# Reshaping a nanobody against a crenarchaeal protein

The target is a crenarchaeal protein from Thermoprotei, possibly a single domain of it.

Target sequence: MGGKHGKYAYVLRNDGWYVKVRVLKSREENDPARYIVVGPKRKDVPPTYPVLREDDVPEEVKKQLYTV

Starting nanobody, numbered sequentially along the chain: EVQLVESGGGLVQAGGSLRLFCAASGFPLSRYHVAWLRQAPGKRREWVAYITFPDRKYYADSVRDRFTISRDNAKNTVSLQMNSLKPEDTAIYFCAADKVIWLSSLDDSSGYDHWGQGTQVTVSS

Structure prediction before any mutation:
Amino acid sequence: MGGKHGKYAYVLRNDGWYVKVRVLKSREENDPARYIVVGPKRKDVPPTYPVLREDDVPEEVKKQLYTV
Amino acid sequence: EVQLVESGGGLVQAGGSLRLFCAASGFPLSRYHVAWLRQAPGKRREWVAYITFPDRKYYADSVRDRFTISRDNAKNTVSLQMNSLKPEDTAIYFCAADKVIWLSSLDDSSGYDHWGQGTQVTVSS
């Protein structure tokens, strides 16, 4: 009985750092709770992970990306 | 106001070619991962091609080397060039988009926030 847990992606900040997030697809696209910032920040990411731009996440999440 | 619309379907003889287009309005498709899926009569919908943001391309084994997915950001479209068509390619073809899609989940319809209504492709023998 595998539940749908969030899967990981990276958000590319405008300063060039990638921040790992957990994405919960059961929440709506513009719901800030859809994205859980887990960090840490990295300069590169494995190619198997989806990447989003910081402008493509809700503003509340964008702010959290910069706390890591 | 946010829409995906497929076009380019039709009837074609086996061995022929078609080019499908997926046009977005209300959002910039350039920031989305986009998949083409197809559904044959009596079958489950299955993915056939997938283009990531920014531009990696993946294909189901059944269409590899025959189909090519492409993105045209100036026209806000994604296209699917289908060559060497076979009768088993007959299906309704859908484009679907999401900001985040994983390779392991391409067949999961709930993974896409935006869907087109589909375009019919019929390949006669």
């Amino acid at each position: 009985m595998g539940g749908k847990h969030g899967k990981y992606a990276y958000v590319l900040r405008n300063d060039g750092w990638y921040v790992k997030v957990r994405v919960l697809k059961s929440r709506e696209e513009n719901d800030p709770a859809r994205y859980i910032v887990v960090g840490p920040k990295r300069k590169d990411v494995p190619p198997t992970y989806p990447v989003l731009r910081e402008d493509d996440v809700p503003e509340e999440v964008k702010k959290q990306l910069y706390t890591v | 106001e946010v829409q995906l619309v497929e076009s380019g379907g039709g009837l074609v003889q086996a061995g022929g070619s078609l080019r499908l287009f997926c046009a977005a309005s209300g959002f910039p498709l350039s920031r989305y991962h986009v998949a083409w899926l197809r559904q044959a009569p009596g079958k489950r919908r299955e993915w056939v091609a997938y283009i990531t943001f920014p531009d990696r391309k993946y294909y189901a084994d059944s269409v590899r080397d025959r189909f090519t997915i492409s993105r045209d950001n100036a026209k806000n479209t994604v296209s699917l060039q289908m060559n060497s068509l076979k009768p088993e390619d007959t299906a309704i073809y859908f484009c679907a988009a999401d900001k985040v899609i994983w390779l392991s989940s391409l067949d999961d319809s709930s993974g896409y926030d935006h869907w087109g209504q589909g375009t019919q492709v019929t390949v006669s023998s």

Every structure and binding outcome described here is a computed prediction, not a measurement.

## The CDR3 loop

After Leu103Pro + Ser109Glu in CDR3, how well does the nanobody bind? Probably better than before, according to the prediction. The starting design has no reliable placement on the target, while this one settles into a pose. Neither new residue keeps a steady contact, so the contacts don't explain the gain. Both swaps carry forward.

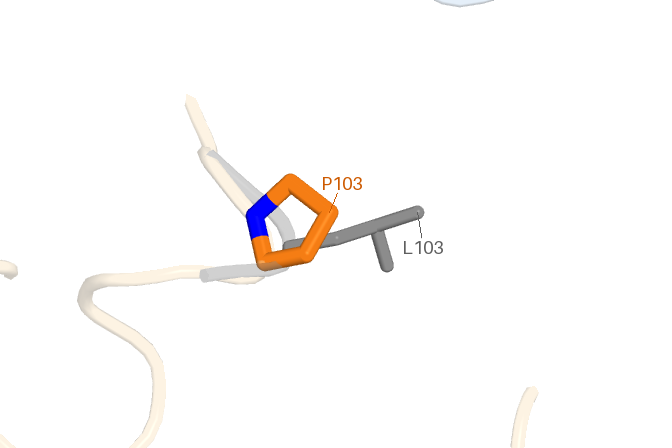
Leu103Pro, with the old side chain gray and the new one orange; target residues, blue in close-ups, are too distant to appear here. Only one of the repeated predictions is pictured each time, with dashes for its possible hydrogen bonds; only those that persist from model to model count as bonds in the text.

Would the binder bind better or worse after Val100Leu + Trp102Tyr? Far worse, the prediction says. The binder's Val100 rests against target Pro50 and Leu52. Its Trp102 lies against target Lys7, Tyr8, Val23, Lys25 and Pro50 and hydrogen-bonds to the Tyr8 backbone. Both swaps look conservative, yet together they leave the pose uncertain, and the pair is set aside.

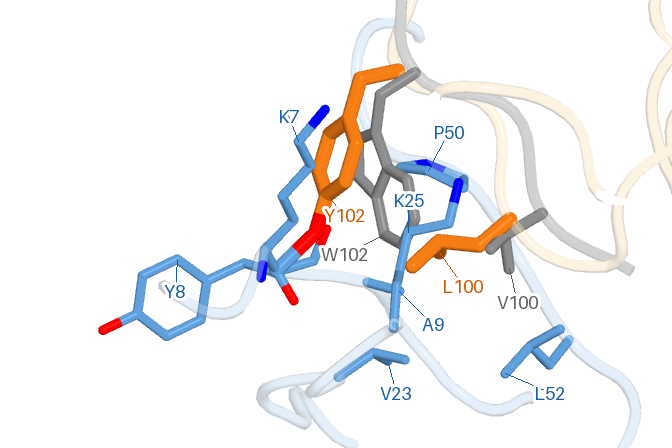
Val100Leu + Trp102Tyr among target Lys7, Tyr8, Val23, Lys25, Pro50 and Leu52.

Does Lys99Glu + Trp102Ser + Asp113Lys leave binding better or worse than in the best design so far? Far worse, as modelled. The binder's Lys99 hydrogen-bonds to the backbone of target Asp56, and its Asp113 forms salt bridges with target Lys25 and Arg34. Reversing both charges while removing the tryptophan ring plausibly costs both attraction and packing. No dependable pose remains.

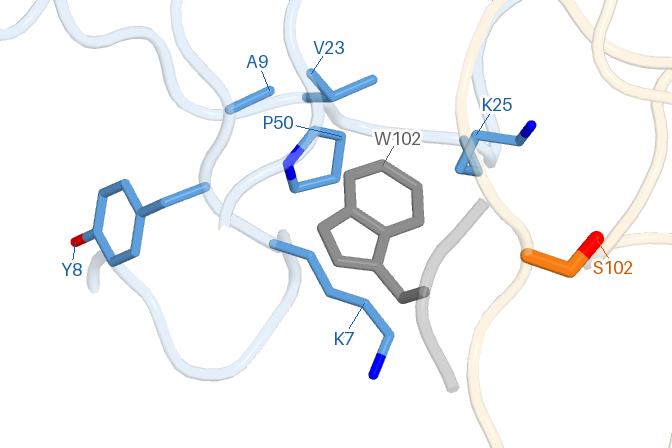
Trp102Ser, laid onto the earlier pose, near target Lys7, Tyr8, Val23 and Pro50.

How well does the nanobody bind after Ser110Gly + Gly111Val? It is predicted to bind much less well. Its Ser110 only grazes target Lys25, while the Gly111 backbone hydrogen-bonds to that lysine. The variant cannot be placed reliably. Glycine permits backbone shapes that branched valine resists, so moving the glycine may distort this stretch of CDR3.

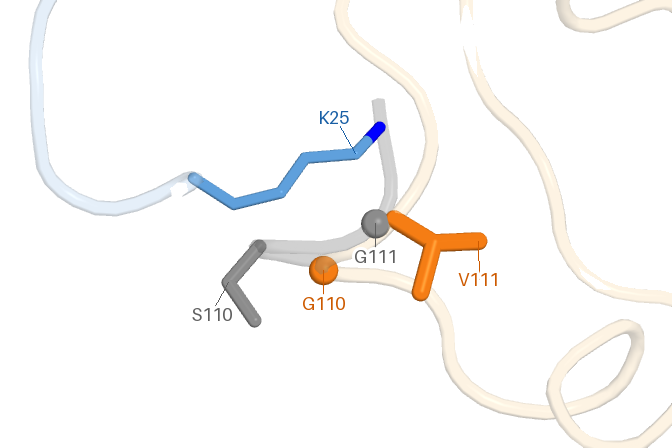
Ser110Gly + Gly111Val beside target Lys25.

## CDR1 and the length of CDR3

Would binding be better or worse after Tyr32Asn + Lys99Asn? Much worse, going by the prediction. In CDR1, Tyr32 leans on target Glu29 and hydrogen-bonds to it, while CDR3's Lys99 meets target Asp56. Asparagine is shorter than either and may fail to reach these acidic residues. The pose becomes uncertain.

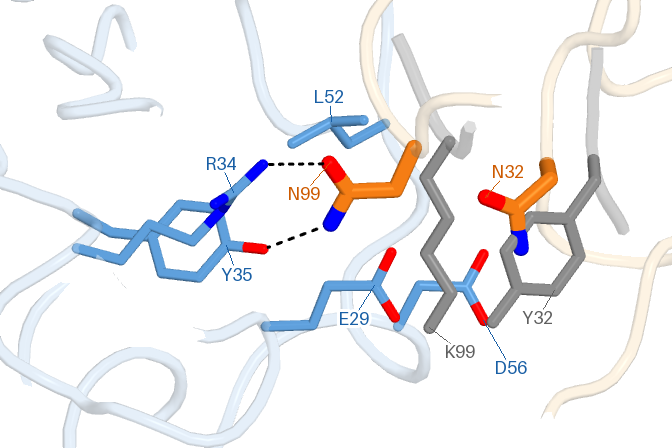
Tyr32Asn + Lys99Asn with target Glu29, Arg34, Tyr35, Leu52 and Asp56.

Does Ser104Asp + Asp113Ala leave the nanobody binding better or worse than the best design so far? Worse, in the prediction. The binder's Ser104 hydrogen-bonds to target Lys7, and alanine cannot keep Asp113's salt bridges to target Lys25 and Arg34. An aspartate near Lys7 might seem fair compensation, but the variant finds no clear pose.

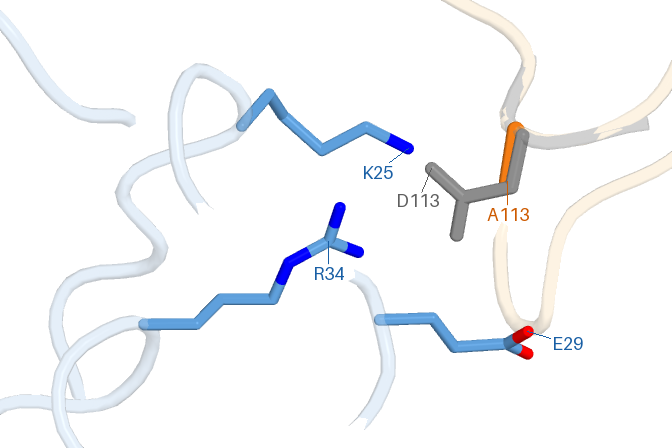
Asp113Ala, laid onto the earlier pose, near target Lys25, Glu29 and Arg34.

After Ile101Val + Trp102Gln, how well does this binder bind? Far less well, the model suggests, and without a settled pose. Its Ile101 only brushes target Pro50, whereas Trp102 covers a broad patch. Trading that flat ring for a flexible, polar glutamine seems the likelier cause, though this step cannot separate the swaps.

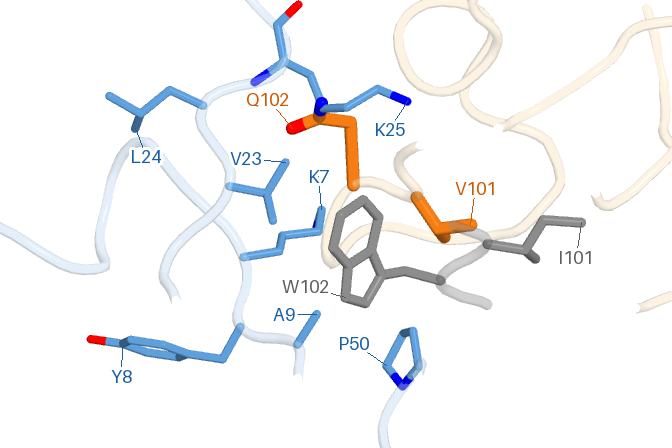
Ile101Val + Trp102Gln, laid onto the earlier pose, near target Lys7, Val23, Lys25 and Pro50.

Would the nanobody bind better or worse with Gly111Pro + Asp113Tyr? Far worse is the computed answer. Both original residues engage target Lys25. Proline restricts the backbone and has no amide hydrogen to donate, and tyrosine has no charge for a salt bridge. Either could explain why the placement becomes unreliable.

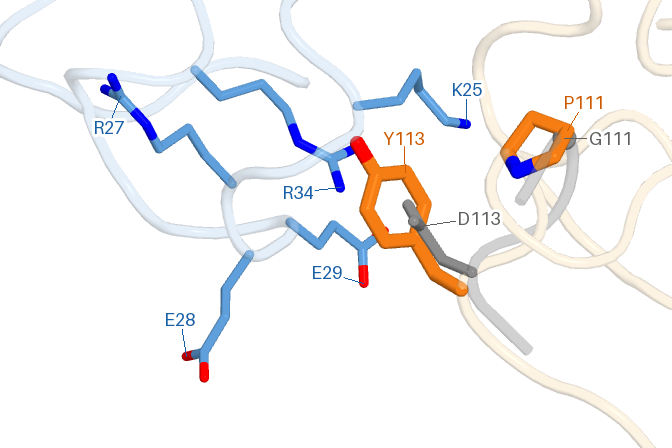
Gly111Pro + Asp113Tyr, laid onto the earlier pose, near target Lys25, Glu29 and Arg34.

Is binding better or worse than in the best design so far after Lys99Arg + Val100Ala + Trp102Glu? Far worse, the prediction says, with no convincing pose. Arginine preserves the positive charge near target Asp56, but alanine and glutamate strip away much of the nonpolar surface that meets target Val23, Pro50 and Leu52. That loss is a plausible cause.

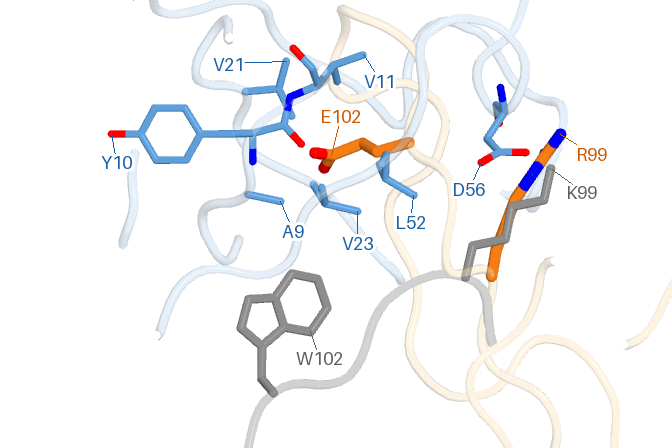
Lys99Arg + Trp102Glu, laid onto the earlier pose, near target Val23, Leu52 and Asp56.

How well does the binder do after Gly111Gln + His114Ser? It is expected to bind less well than before. Its Gly111 backbone hydrogen-bonds to target Lys25, and its His114 to target Glu29. Serine may be too short to keep the latter bond, but the variant's pose is too uncertain to tell.

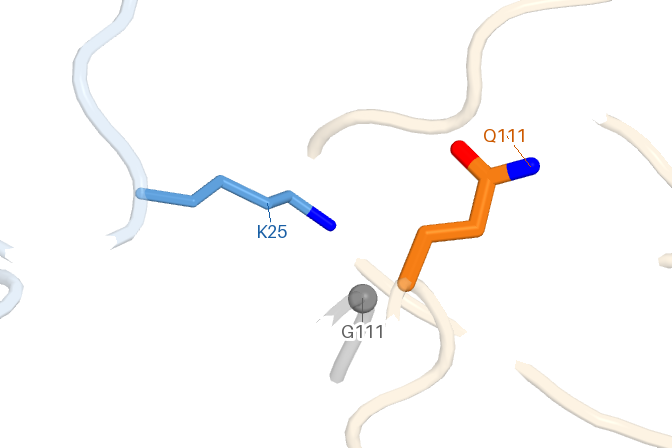
Gly111Gln beside target Lys25.

Would the nanobody bind better or worse after Ser104Gln + Asp113His? Worse, judging by the model. Glutamine lengthens the side chain that bonds to target Lys7, and histidine removes the negative charge facing target Lys25 and Arg34. No firm pose emerges. Every replacement of the binder's Asp113 so far has lost ground, though always alongside other swaps. The best design so far still carries only Leu103Pro + Ser109Glu.

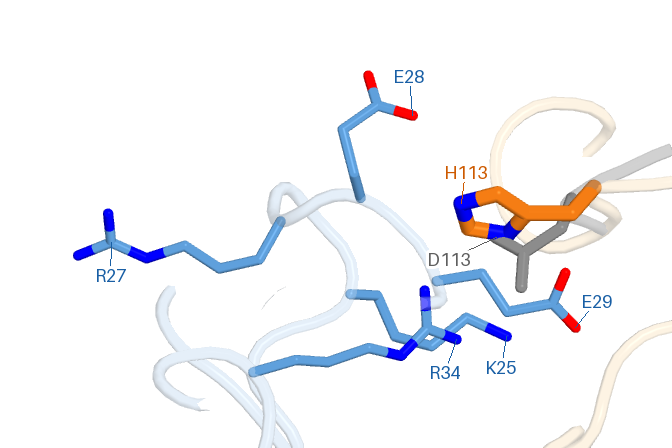
Asp113His near target Lys25, Arg27, Glu28, Glu29 and Arg34.

## CDR2 and its neighboring loops

After Pro28Thr + Tyr58Leu, how well does the nanobody bind? Probably better than before, the prediction says. Neither position, in CDR1 and CDR2 respectively, holds a steady target contact before or after, but the pose shifts. The binder's His33 now meets target Pro50 and hydrogen-bonds to the Val51 backbone, and its Phe53 settles against target Leu52.

In exchange, binder Tyr32 lets go of target Glu29, and binder Lys99 loses its hydrogen bond to target Asp56. The benefit appears indirect and cannot be assigned to either swap. Both carry forward.

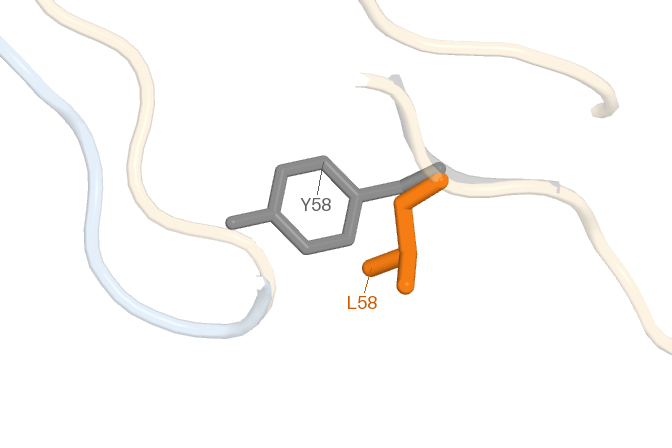
Tyr58Leu, with the old binder laid onto the new pose and no target residue close enough to draw.

Does Pro54Leu + Trp102Tyr + Asp113Ala leave binding better or worse than in this new best design? Far worse, as computed. The binder's Pro54 touches target Leu12, and its Trp102 still covers the patch around target Val23 and bonds to the Tyr8 backbone. Binder Asp113 no longer has a steady partner, so the other swaps seem likelier to be what unsettles the pose.

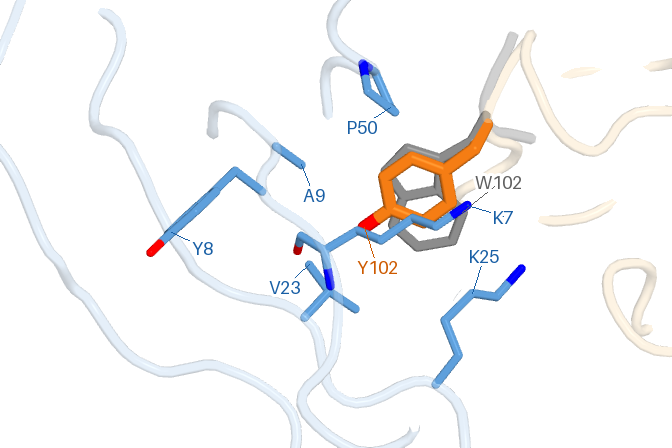
Trp102Tyr among target Lys7, Tyr8, Val23, Lys25 and Pro50.

How well does it bind after Pro54Ile + Asp98Asn + Glu109Ser? Much less well, by the prediction, with no trustworthy pose. Isoleucine changes the shape facing target Leu12, and asparagine removes the charge behind binder Asp98's salt bridge with target Lys25. The binder's Glu109 has no lasting contact, although reverting it undoes part of the first step. Any of these could contribute.

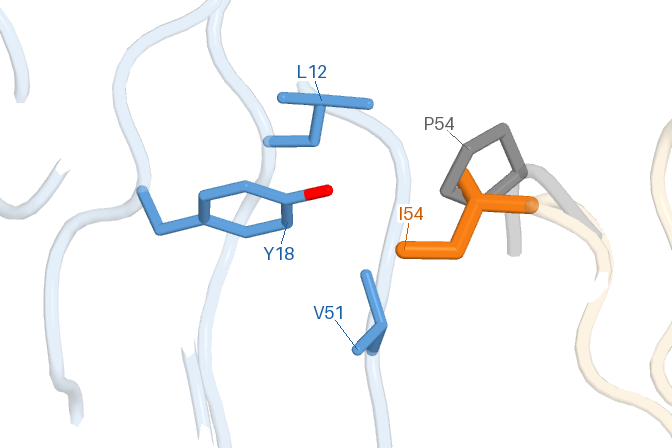
Pro54Ile near target Leu12, Tyr18 and Val51.

Would the binder bind better or worse after Pro54Val + Arg56Glu + Pro103Met? Far worse, the model indicates. Its Arg56 forms a salt bridge with target Asp44, hydrogen-bonds to the backbone of Val45 and Pro46, and lies against Val45 and Val51. Glutamate cannot donate those bonds and would likely repel Asp44. The prolines touching target Leu12 and Thr48 go too, and the placement becomes doubtful.

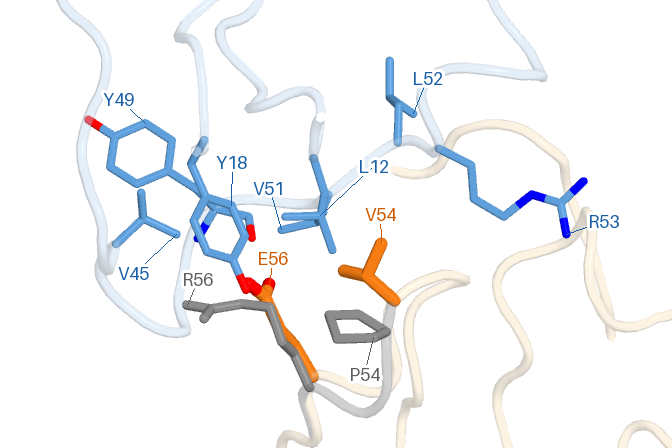
Pro54Val + Arg56Glu, laid onto the earlier pose, near target Leu12, Tyr18, Val45 and Val51.

## Around the target's Pro50, Val51 and Leu52

Does Thr52Asp + Val100Leu + Trp102Tyr give better or worse binding than the best design so far? Better, in the prediction, and all three carry forward. The binder's Thr52 only skims target Pro50 and Val51, whereas Asp52 sits against Val51. Its Leu100 keeps target Leu52 but loses Pro50. Its Tyr102 keeps target Lys7, Lys25 and Pro50, giving up Val23 and the Tyr8 hydrogen bond.

Nearby, binder His33 and Pro54 gain packing with target Val51, and binder Phe53 with target Leu12, while the losses include binder Asp98's salt bridge. The same CDR3 pair fared far worse in the second step. Asp52, the intervening swaps with their shifted pose, or both may make the difference.

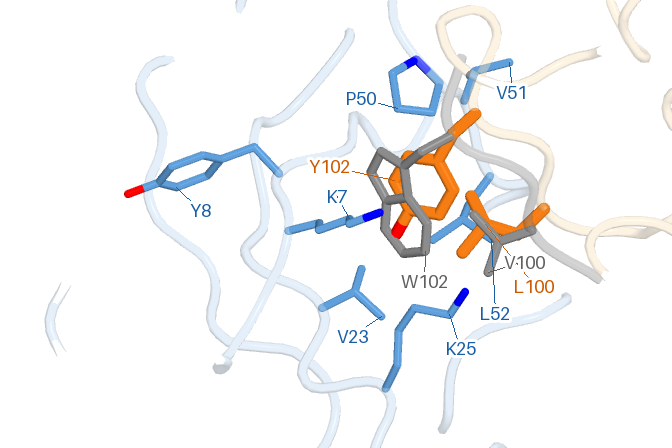
Val100Leu + Trp102Tyr with target Lys7, Lys25, Pro50, Val51 and Leu52.

After Leu58Tyr + Pro103Leu, how well does the nanobody bind? It is predicted to bind far less well. Both swaps restore starting residues. Although the binder's Leu58 and Pro103 arrived without steady contacts, Leu58 now nestles against target Pro47 and Thr48, and Pro103 against target Thr48, Tyr49 and Pro50. Bulkier side chains, or the loss of proline's rigidity, may spoil that fit, and no clear pose survives.

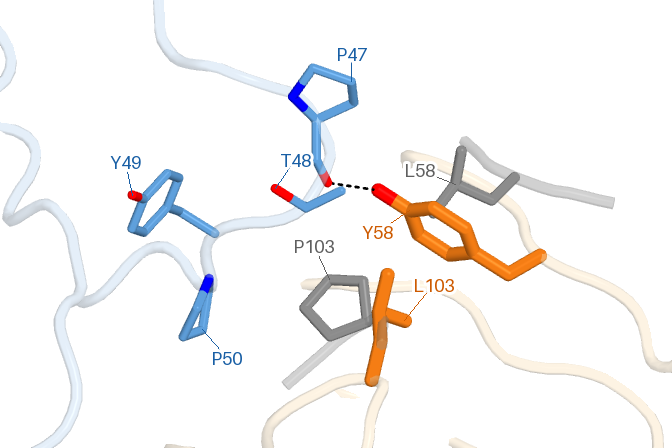
Leu58Tyr + Pro103Leu along target Pro47, Thr48, Tyr49 and Pro50.

Would binding be better or worse after Pro54Leu + Ser104Asp + Gly111Gln? Better, as modelled, and all three are kept. The binder's Leu54 retains target Leu12 and trades Val51 for Tyr18, a reasonable partner for a nonpolar side chain. Its Asp104 makes glancing contact with target Lys7, where serine no longer had a steady partner, and position 111 stays disengaged.

Binder Leu100 also gains target Val23, while binder Asp52 leaves target Val51 and binder Arg56 loses hydrogen bonds to the target's backbone at Pro46 and Tyr49. Each swap appeared earlier in a losing combination, which suggests that its value depends on its surroundings.

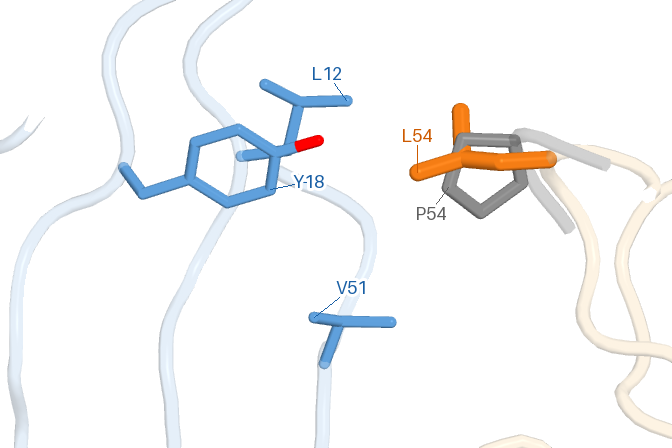
Pro54Leu near target Leu12, Tyr18 and Val51.

Does Arg31Thr + Phe53Glu + Leu100Trp leave binding better or worse than in the best design so far? Far worse, the prediction says, with no reliable placement. Removing binder Arg31 could ease repulsion from target Arg53, which it touches. But glutamate puts a charge where binder Phe53 lies against target Leu12, Val51, Leu52 and Arg53, and tryptophan may overcrowd the leucine's spot by target Val23 and Leu52.

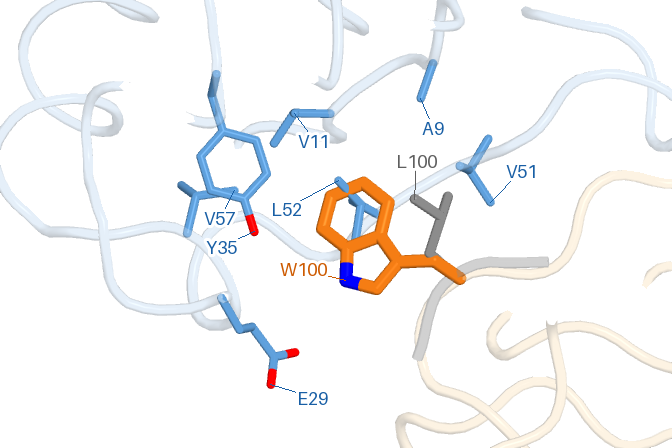
Leu100Trp, laid onto the earlier pose, near target Ala9, Val11, Val51 and Leu52.

## The whole interface

The best design overall carries Pro28Thr + Thr52Asp + Pro54Leu + Tyr58Leu + Val100Leu + Trp102Tyr + Leu103Pro + Ser104Asp + Ser109Glu + Gly111Gln. It is predicted to bind far better than the start, with a confidently modelled interface.

Final sequence: EVQLVESGGGLVQAGGSLRLFCAASGFTLSRYHVAWLRQAPGKRREWVAYIDFLDRKLYADSVRDRFTISRDNAKNTVSLQMNSLKPEDTAIYFCAADKLIYPDSLDDESQYDHWGQGTQVTVSS

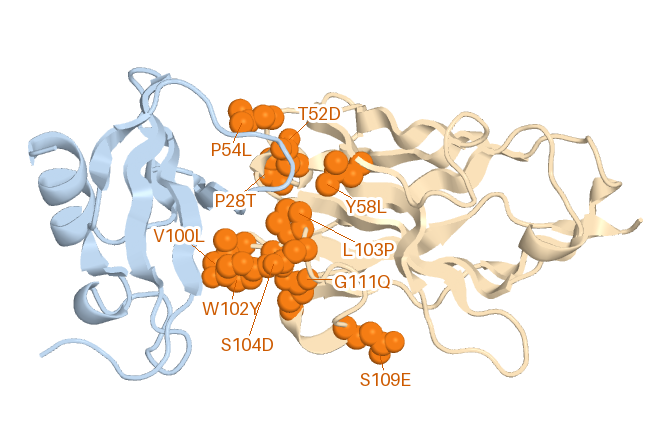
The final complex, with the target pale blue, the binder pale orange and side chains that differ from the start as orange spheres.

The predictions favor a binder that covers the target's stretch from Pro47 to Leu52, and its neighbors, with nonpolar side chains. In CDR2, that means aromatic Phe53 over target Leu12, Val51 and Leu52, Leu54 by target Leu12 and Tyr18, and Leu58 on target Pro47 and Thr48. In CDR3, it means medium-sized Leu100 against target Val23 and Leu52, an aromatic ring at 102 against target Lys7 and Pro50, and compact Pro103 along target Thr48 to Pro50.

Polar contacts complete the favored interface. The binder's His33 and Arg56 hydrogen-bond to the target backbone at Val51 and Val45 respectively, and its positive Lys99 pairs with target Asp56.

The predictions disfavor combinations that put glutamate at binder positions 53, 56 or 99, remove the ring at 102, or add bulk at 58, 100 or 103 beyond the final residues. Because every step changes several residues, these preferences are inferences, and a swap that loses in one setting can be worth revisiting once the pose or its neighbors change.